Minibinder design against a Lachnospiraceae peptidase C39-like domain-containing protein

The binder covered a largely hydrophobic surface of this peptidase C39-like domain, made up of a strand and nearby helices and loops, with lysines around its rim. All structures and effects on binding described here came from computational prediction, and none was measured in the laboratory.

Target sequence: MPYLPTTACRSIENDLLIKDDKKSYTGGNQGWFLSLGYKDIAEYGCGIIAICNFLMCFWKSVYKSKNTVGKDTFTAFVLMVYRKYLNILDTHIIKGLTGFALAKAVNAYFKDNRLPMKARWGFGYNILLKVNKSLQEGMPVILGVGPDLLSFLKKEKGIEVTDIQTGNKAKIYAHYVLIYDCKKENGESFFYISSWGRGYKLSYSDFIRYQKKTFLGFLLSNILEIHNI

Starting binder, 84 residues: DDNEDLYRLMRRFMRRHGFRFDDDDGFYFDIDDDDDEDFRKFLRMIKYLIRRYARKHGVDIRFLIYALYRYWLDPDDFEIFLRL

In silico complex, binder last:
């Protein structure tokens, strides 16, 4: 395997770099769209951001581009994807996208670009192996942390994640992120994820625990699988 | 546990109705017209699973249906789900 002289973490993470003047981001931030007048994307667009982060990495890999994507270029790309592929699914304005809606949008994009690829929303508990295989092939993975349908009025929900640079804690719940690396640390596996323009650590054991305790978690919390056809 | 039982039922349903899947993988929704019937079968399976769960635990099924609407299905898919 031609793994020399890069690490999977550094390669894919570099493809996620977005710059705005002197600021750097790890992938896009849906919050940028509030000031652009797209409140629906700012509130419910995490799936669109995850798709566009994936596509940015994909095309940079295909063209072997070293160019850093500017914030304005990324937001324009998001708006193109939104208008072309998710406006047909115009039901997402008042709530986030389902994994099936993401798969439909991505497949329409692949068909339009004549790419021999198919996306499907995953199912089951066997995601660590699938994620590692995709990362070894140089492709990031869209991960969804789904809602807890039975805890509608209960206590705080979701999965705690840790900001890689600051150590600050955040929660992900009913949210899509992009996995760009997976590492073992002290015997435990961690997904390195892009969310809100930042990098976070997500414990794999916490994710699996969430899948198993939430209603239909093996379906509602999973990955978008992308296969060659 | 309940998710384990639901997971086994979902896998059995998928095999019976000829959905493509690997042992550890999900199933495909194709964008082509031939997949509309597969999506309806999938929604019938989800409906069956929530009915079974509601019966076993004495939960009002209308609460589970509302949760699907509120948090998972888009309105067009939910309308299909209600008709099934």

Each mutant carried one change to the binder and was compared with the parent sequence, meaning the best design up to that point. A change was carried forward only where stated.

Asp77→Glu, in the binder's fourth helix, was predicted to bind better. Aspartate had no consistent contact with the target, whereas glutamate, one methylene longer, just reached target Thr98 and Ala101. The extra reach may have helped, although these contacts were faint and binder Met10 lost target Leu219. Glu77 entered the parent sequence.

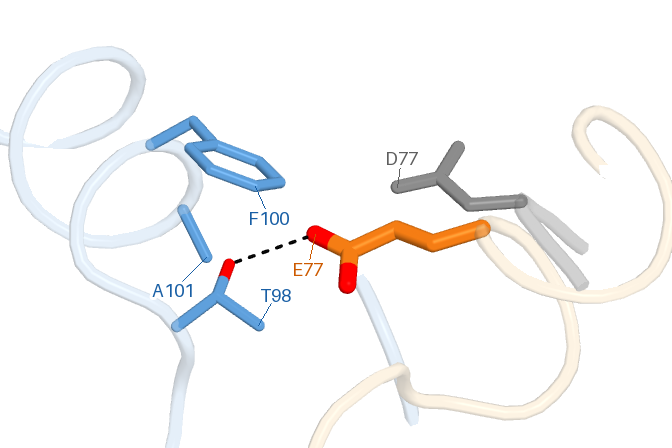
Asp77→Glu near target Thr98, Phe100 and Ala101, with the old side chain in gray, the new one in orange and target residues in blue. These views use one predicted model apiece and draw its polar contacts as dashes; the discussion ignores those that don't recur across predictions.

Phe29→Ile, in the first strand, made no appreciable difference to predicted binding. Both side chains lay against target Phe123, so an aliphatic group could apparently stand in for the ring, even though binder Met10 and Met14 lost touch with that same phenylalanine.

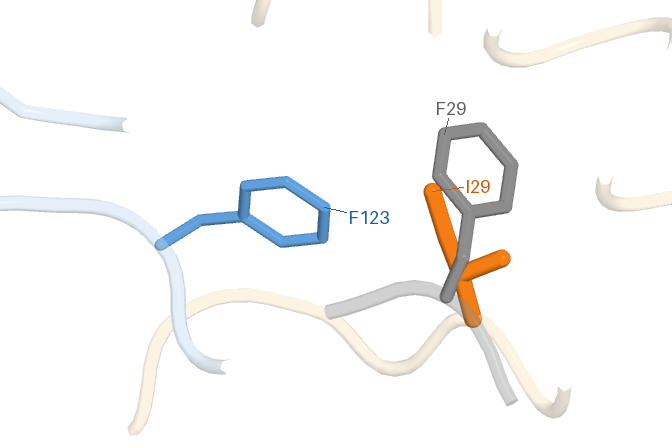
Phe29→Ile beside target Phe123.

Tyr53→Ile, in the second helix, gave a large predicted loss. Tyrosine had spanned target Leu150 and Phe215, but isoleucine met only Phe215. Being hydrophobic was evidently not enough, and the shorter, branched side chain probably could not bridge the two.

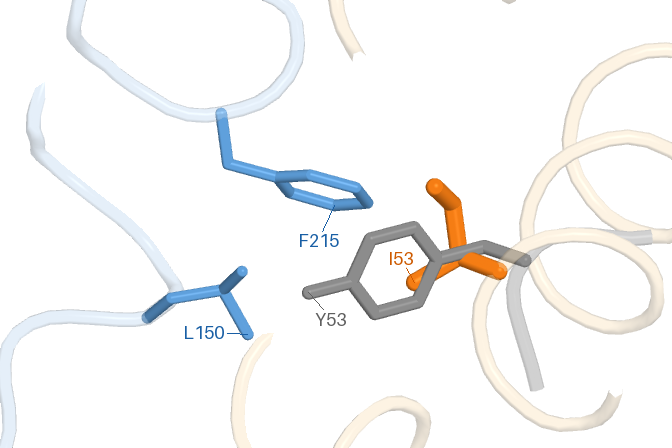
Tyr53→Ile with target Leu150 and Phe215.

Tyr53→Glu was predicted to destabilize the complex greatly. Glutamate likewise kept target Phe215 and lost Leu150, while placing a charge on a nonpolar patch. Elsewhere, binder Tyr69 lost its backbone hydrogen bond to target Lys95. The shared loss of Leu150 suggested that the ring's reach mattered in both mutants.

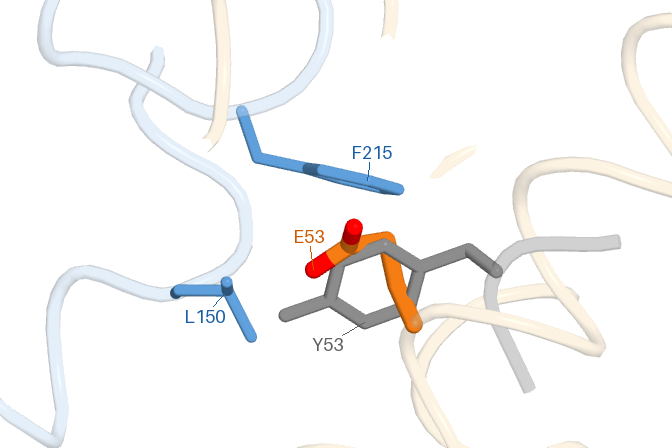
Tyr53→Glu with target Leu150 and Phe215.

For Tyr71→Phe, in the third helix, the predicted effect was neutral. Either ring rested against target Pro147 and Phe152, which implied that the hydroxyl contributed little. New contacts from binder Ile31 to target Ala103 and Lys104 brought no net benefit.

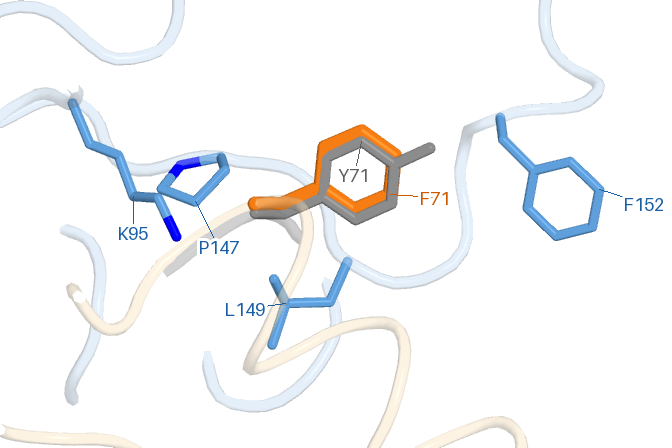
Tyr71→Phe among target Lys95, Pro147, Leu149 and Phe152.

Leu6→Ile, in the first helix, was predicted to bind worse. Leucine had nestled against target Phe215, Leu216 and Phe218, and isoleucine retained the phenylalanines but missed Leu216. Since the two side chains are isomers, the cost probably came from shape, with isoleucine branching closer to the backbone.

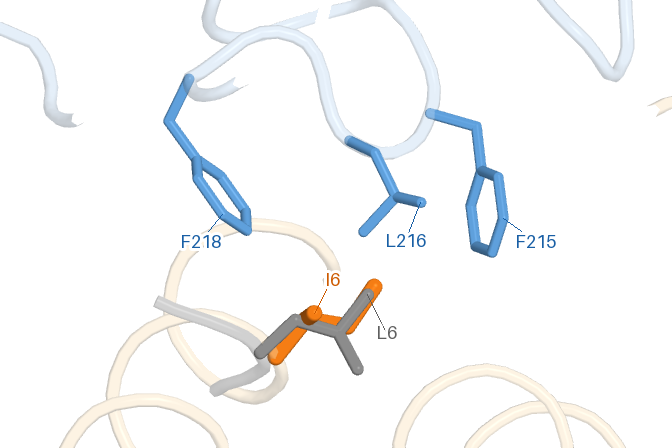
Leu6→Ile against target Phe215, Leu216 and Phe218.

The predicted effect of Trp72→Asn, in the third helix, was negative. Tryptophan's contacts with target Thr98, Phe100 and Leu220 gave way to a hydrogen bond between the backbones of Asn72 and target Lys95. Binder Tyr69 lost its own bond to Lys95, and binder Ala67 left target Leu149. A small polar amide seemed a poor replacement for an aromatic ring on this mostly nonpolar surface.

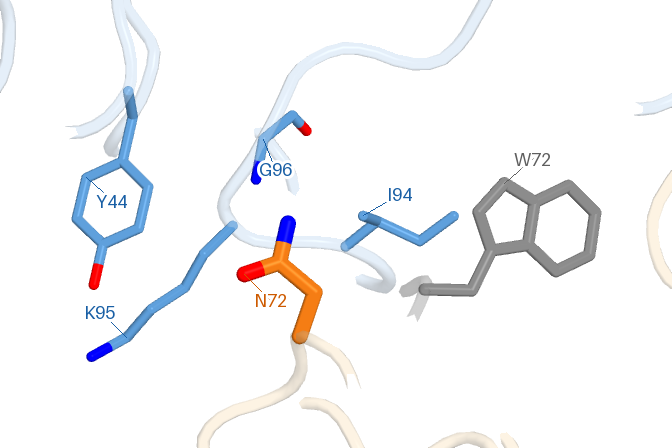
Trp72→Asn near target Ile94, Lys95 and Gly96, with the old binder superimposed on the new pose.

Ala67→His, also in the third helix, produced a predicted loss. Alanine's methyl group had touched target Leu149, whereas histidine met Phe152 instead. Binder Asp25 also lost a backbone hydrogen bond to target Lys130. The polar ring may have been ill suited to the spot beside Leu149.

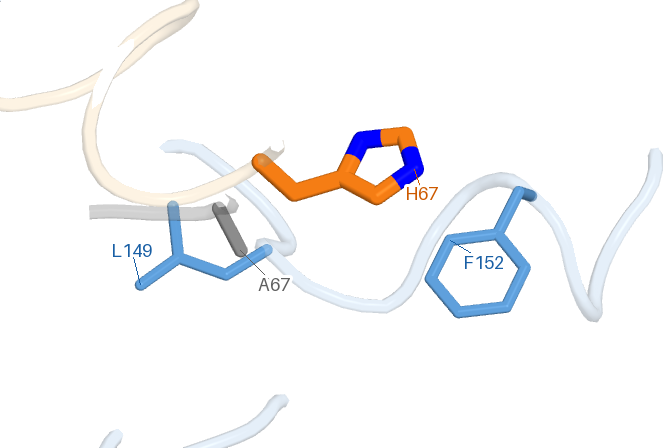
Ala67→His near target Leu149 and Phe152.

Leu73→Val, in the loop after the third helix, was predicted to destabilize the complex. Leucine's backbone hydrogen bond to target Lys95 was replaced by a contact between valine and target His92. Binder Tyr69 lost its bond to Lys95 too, and binder Trp72 traded target Thr98 and Leu220 for Leu97. Valine's branching near the backbone may have shifted the whole segment.

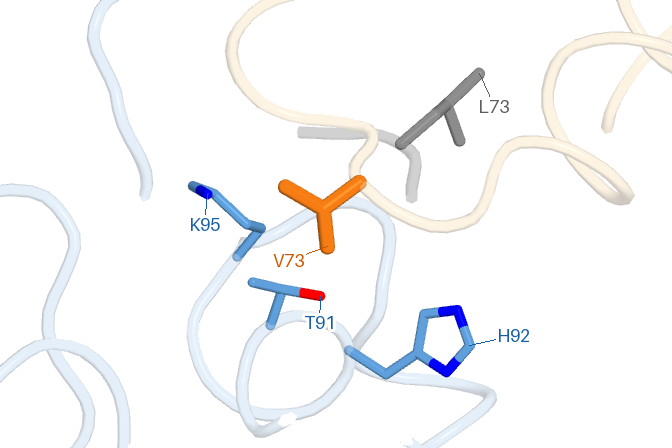
Leu73→Val near target Thr91, His92 and Lys95, with the old binder superimposed on the new pose.

Asp1→Glu, at the binder's N-terminus, left predicted binding essentially unchanged. Aspartate had only grazed target Lys212, and glutamate found no lasting partner, as might be expected at a loose chain end.

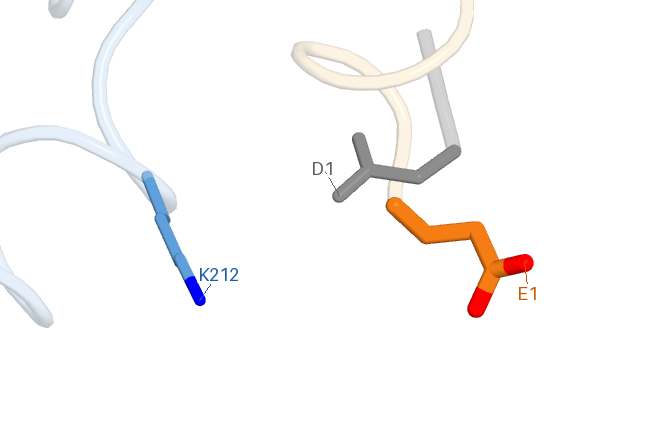
Asp1→Glu near target Lys212.

With Ile50→Tyr, in the second helix, the predicted effect was strongly negative. Isoleucine had sat against target Phe215, but the mutant could not be placed reliably on the target, so its contacts offered no explanation. One possibility was that tyrosine was too bulky for the space.

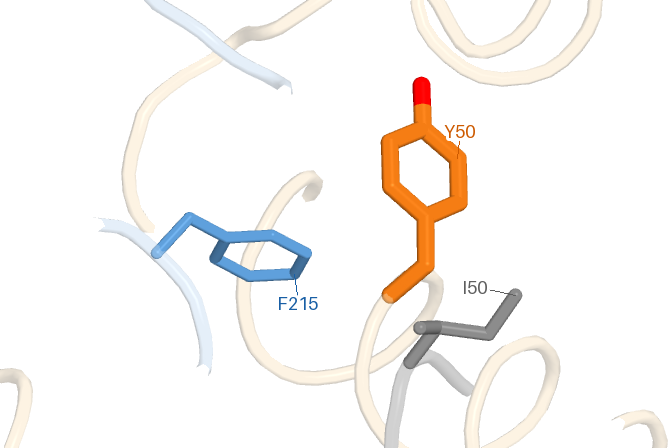
Ile50→Tyr with target Phe215.

Leu6→Ser was predicted to bind worse. Small, polar serine held none of leucine's contacts with target Phe215, Leu216 and Phe218. Binder Ile50 also lost Phe215, although binder Asn3 gained it. Together with the isoleucine mutant, this suggested that the site needed a nonpolar side chain of leucine's shape.

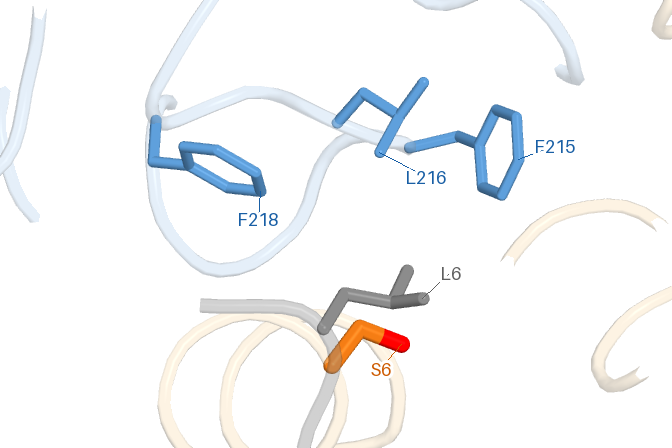
Leu6→Ser with target Phe215, Leu216 and Phe218.

Asp24→Pro, in the loop before the first strand, brought neither a predicted gain nor a loss. Aspartate had made a backbone hydrogen bond to target Asn126, and proline made no persistent contact. That bond appeared dispensable in this parent sequence.

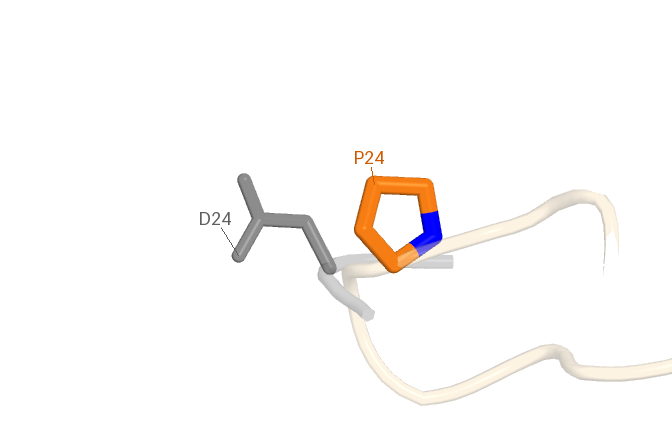
Asp24→Pro, with the old binder superimposed on the new pose and no target residue near enough to be drawn.

Gly26→Met, in the same loop, gave a large predicted gain. Glycine, having no side chain, had merely brushed target Phe123 and Lys130. Methionine lay along target Phe123, Gly124, Asn126, Ile127 and Lys130, and its long, flexible, nonpolar side chain probably filled space that had been empty. Binder Asp22 gained a salt bridge to Lys130, and binder Met10 regained target Leu219, although Met10 and Met14 lost Phe123. Met26 joined Glu77 in the parent sequence.

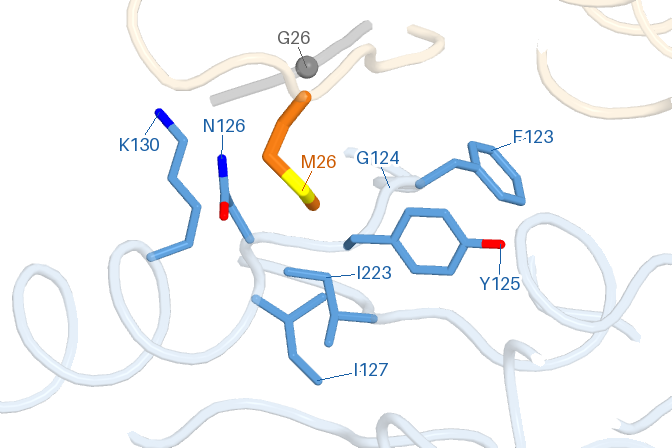
Gly26→Met among target Phe123, Gly124, Asn126, Ile127 and Lys130.

Phe42→Trp, in the second helix, was predicted to destabilize the complex. Both rings contacted target Trp121 and Phe123, so the larger one found no new partner. Binder Trp72 gained target Thr98, while binder Glu77 lost target Phe100. These small shifts did not clearly account for the result.

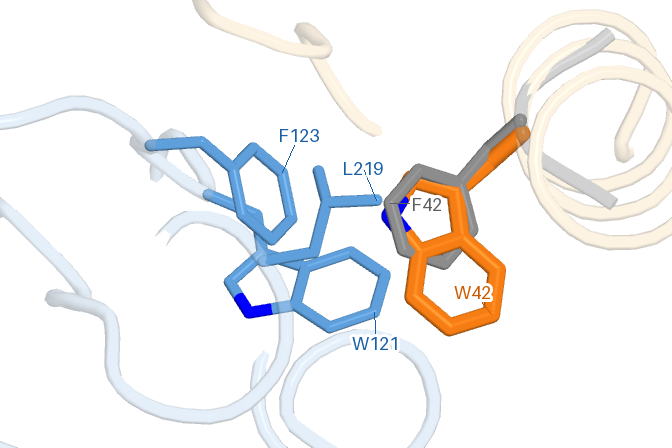
Phe42→Trp beside target Trp121, Phe123 and Leu219.

The Ala67→Leu mutant was predicted to bind about as well as the parent sequence. Leucine kept alanine's contact with target Leu149, while binder Ile46 lost target Leu219. There was apparently room for a larger residue, which suggested that histidine's cost had come from polarity or ring shape more than size.

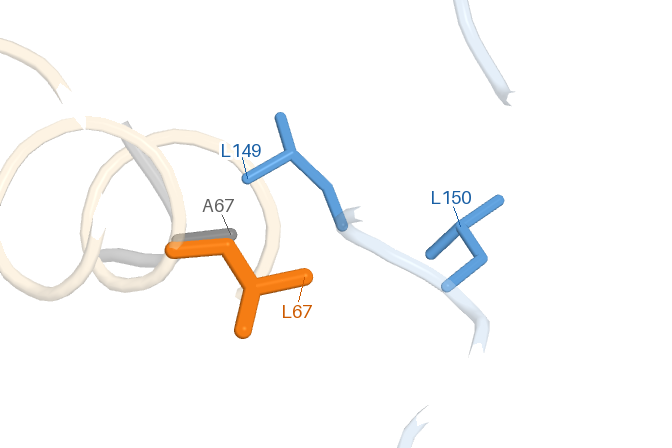
Ala67→Leu near target Leu149 and Leu150.

Trp72→Tyr was predicted to stabilize the complex. In this parent sequence, tryptophan touched target Trp121, Pro147 and Leu220. Tyrosine kept the latter two and exchanged Trp121 for Thr98. Binder Asp33 also gained a salt bridge to target Lys111, and binder Leu49 reached target Phe218. Unlike asparagine, tyrosine preserved an aromatic face, and its smaller ring may have let the binder settle more closely. The change was kept.

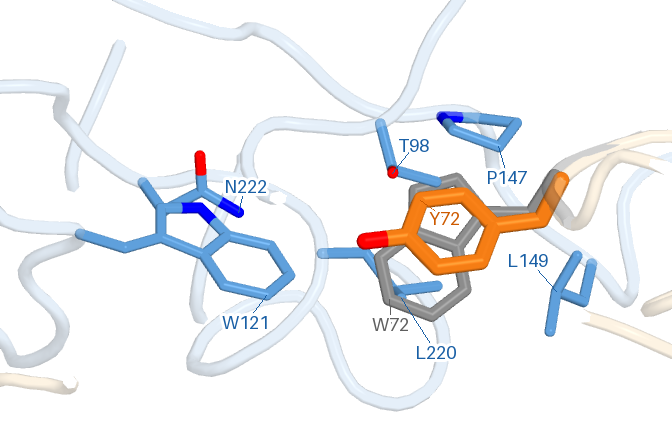
Trp72→Tyr among target Thr98, Trp121, Pro147 and Leu220.

The best design thus combined Asp77→Glu, Gly26→Met and Trp72→Tyr. It was predicted to bind far better than the starting binder, with a confidently modelled interface.

Final binder: DDNEDLYRLMRRFMRRHGFRFDDDDMFYFDIDDDDDEDFRKFLRMIKYLIRRYARKHGVDIRFLIYALYRYYLDPDEFEIFLRL

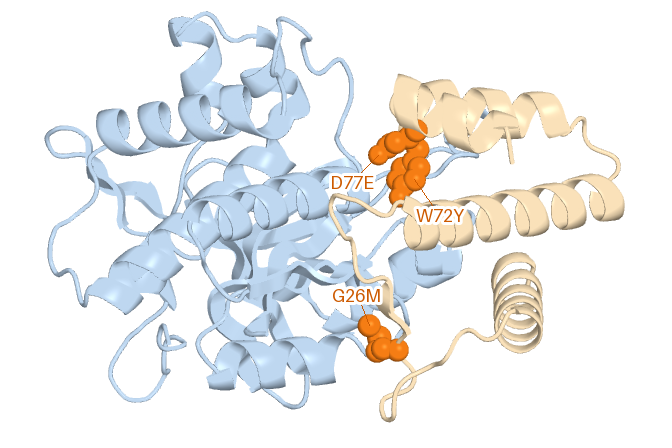
The final complex, with the target in pale blue, the binder in pale orange and side chains that differ from the start as orange spheres.

Overall, the predictions favored well-fitted nonpolar side chains over target Phe215, Leu216 and Phe218: leucine at binder position 6, isoleucine at 50, and tyrosine at 53, which also reached target Leu150. They favored methionine at binder position 26, beside target Phe123 and Ile127, and phenylalanine over tryptophan at 42. An aromatic ring suited binder position 72, with tyrosine the best of those tried, and glutamate outdid aspartate at 77, near target Thr98. The final model also relied on backbone hydrogen bonds from binder Phe27 and Phe29 to the target's strand and from binder Tyr69 and Leu73 to target Lys95, with acidic loop residues pairing with target Lys111, Lys118, Arg120 and Lys130, though most of these interactions were not tested individually.

Binder positions 1, 24, 29 and 71 tolerated the changes tried, and 67 accepted alanine or leucine. The predictions argued against small polar residues at 6 and 72, histidine at 67, tyrosine at 50, removal of the ring at 53, and replacing leucine with a β-branched residue at 6 or 73.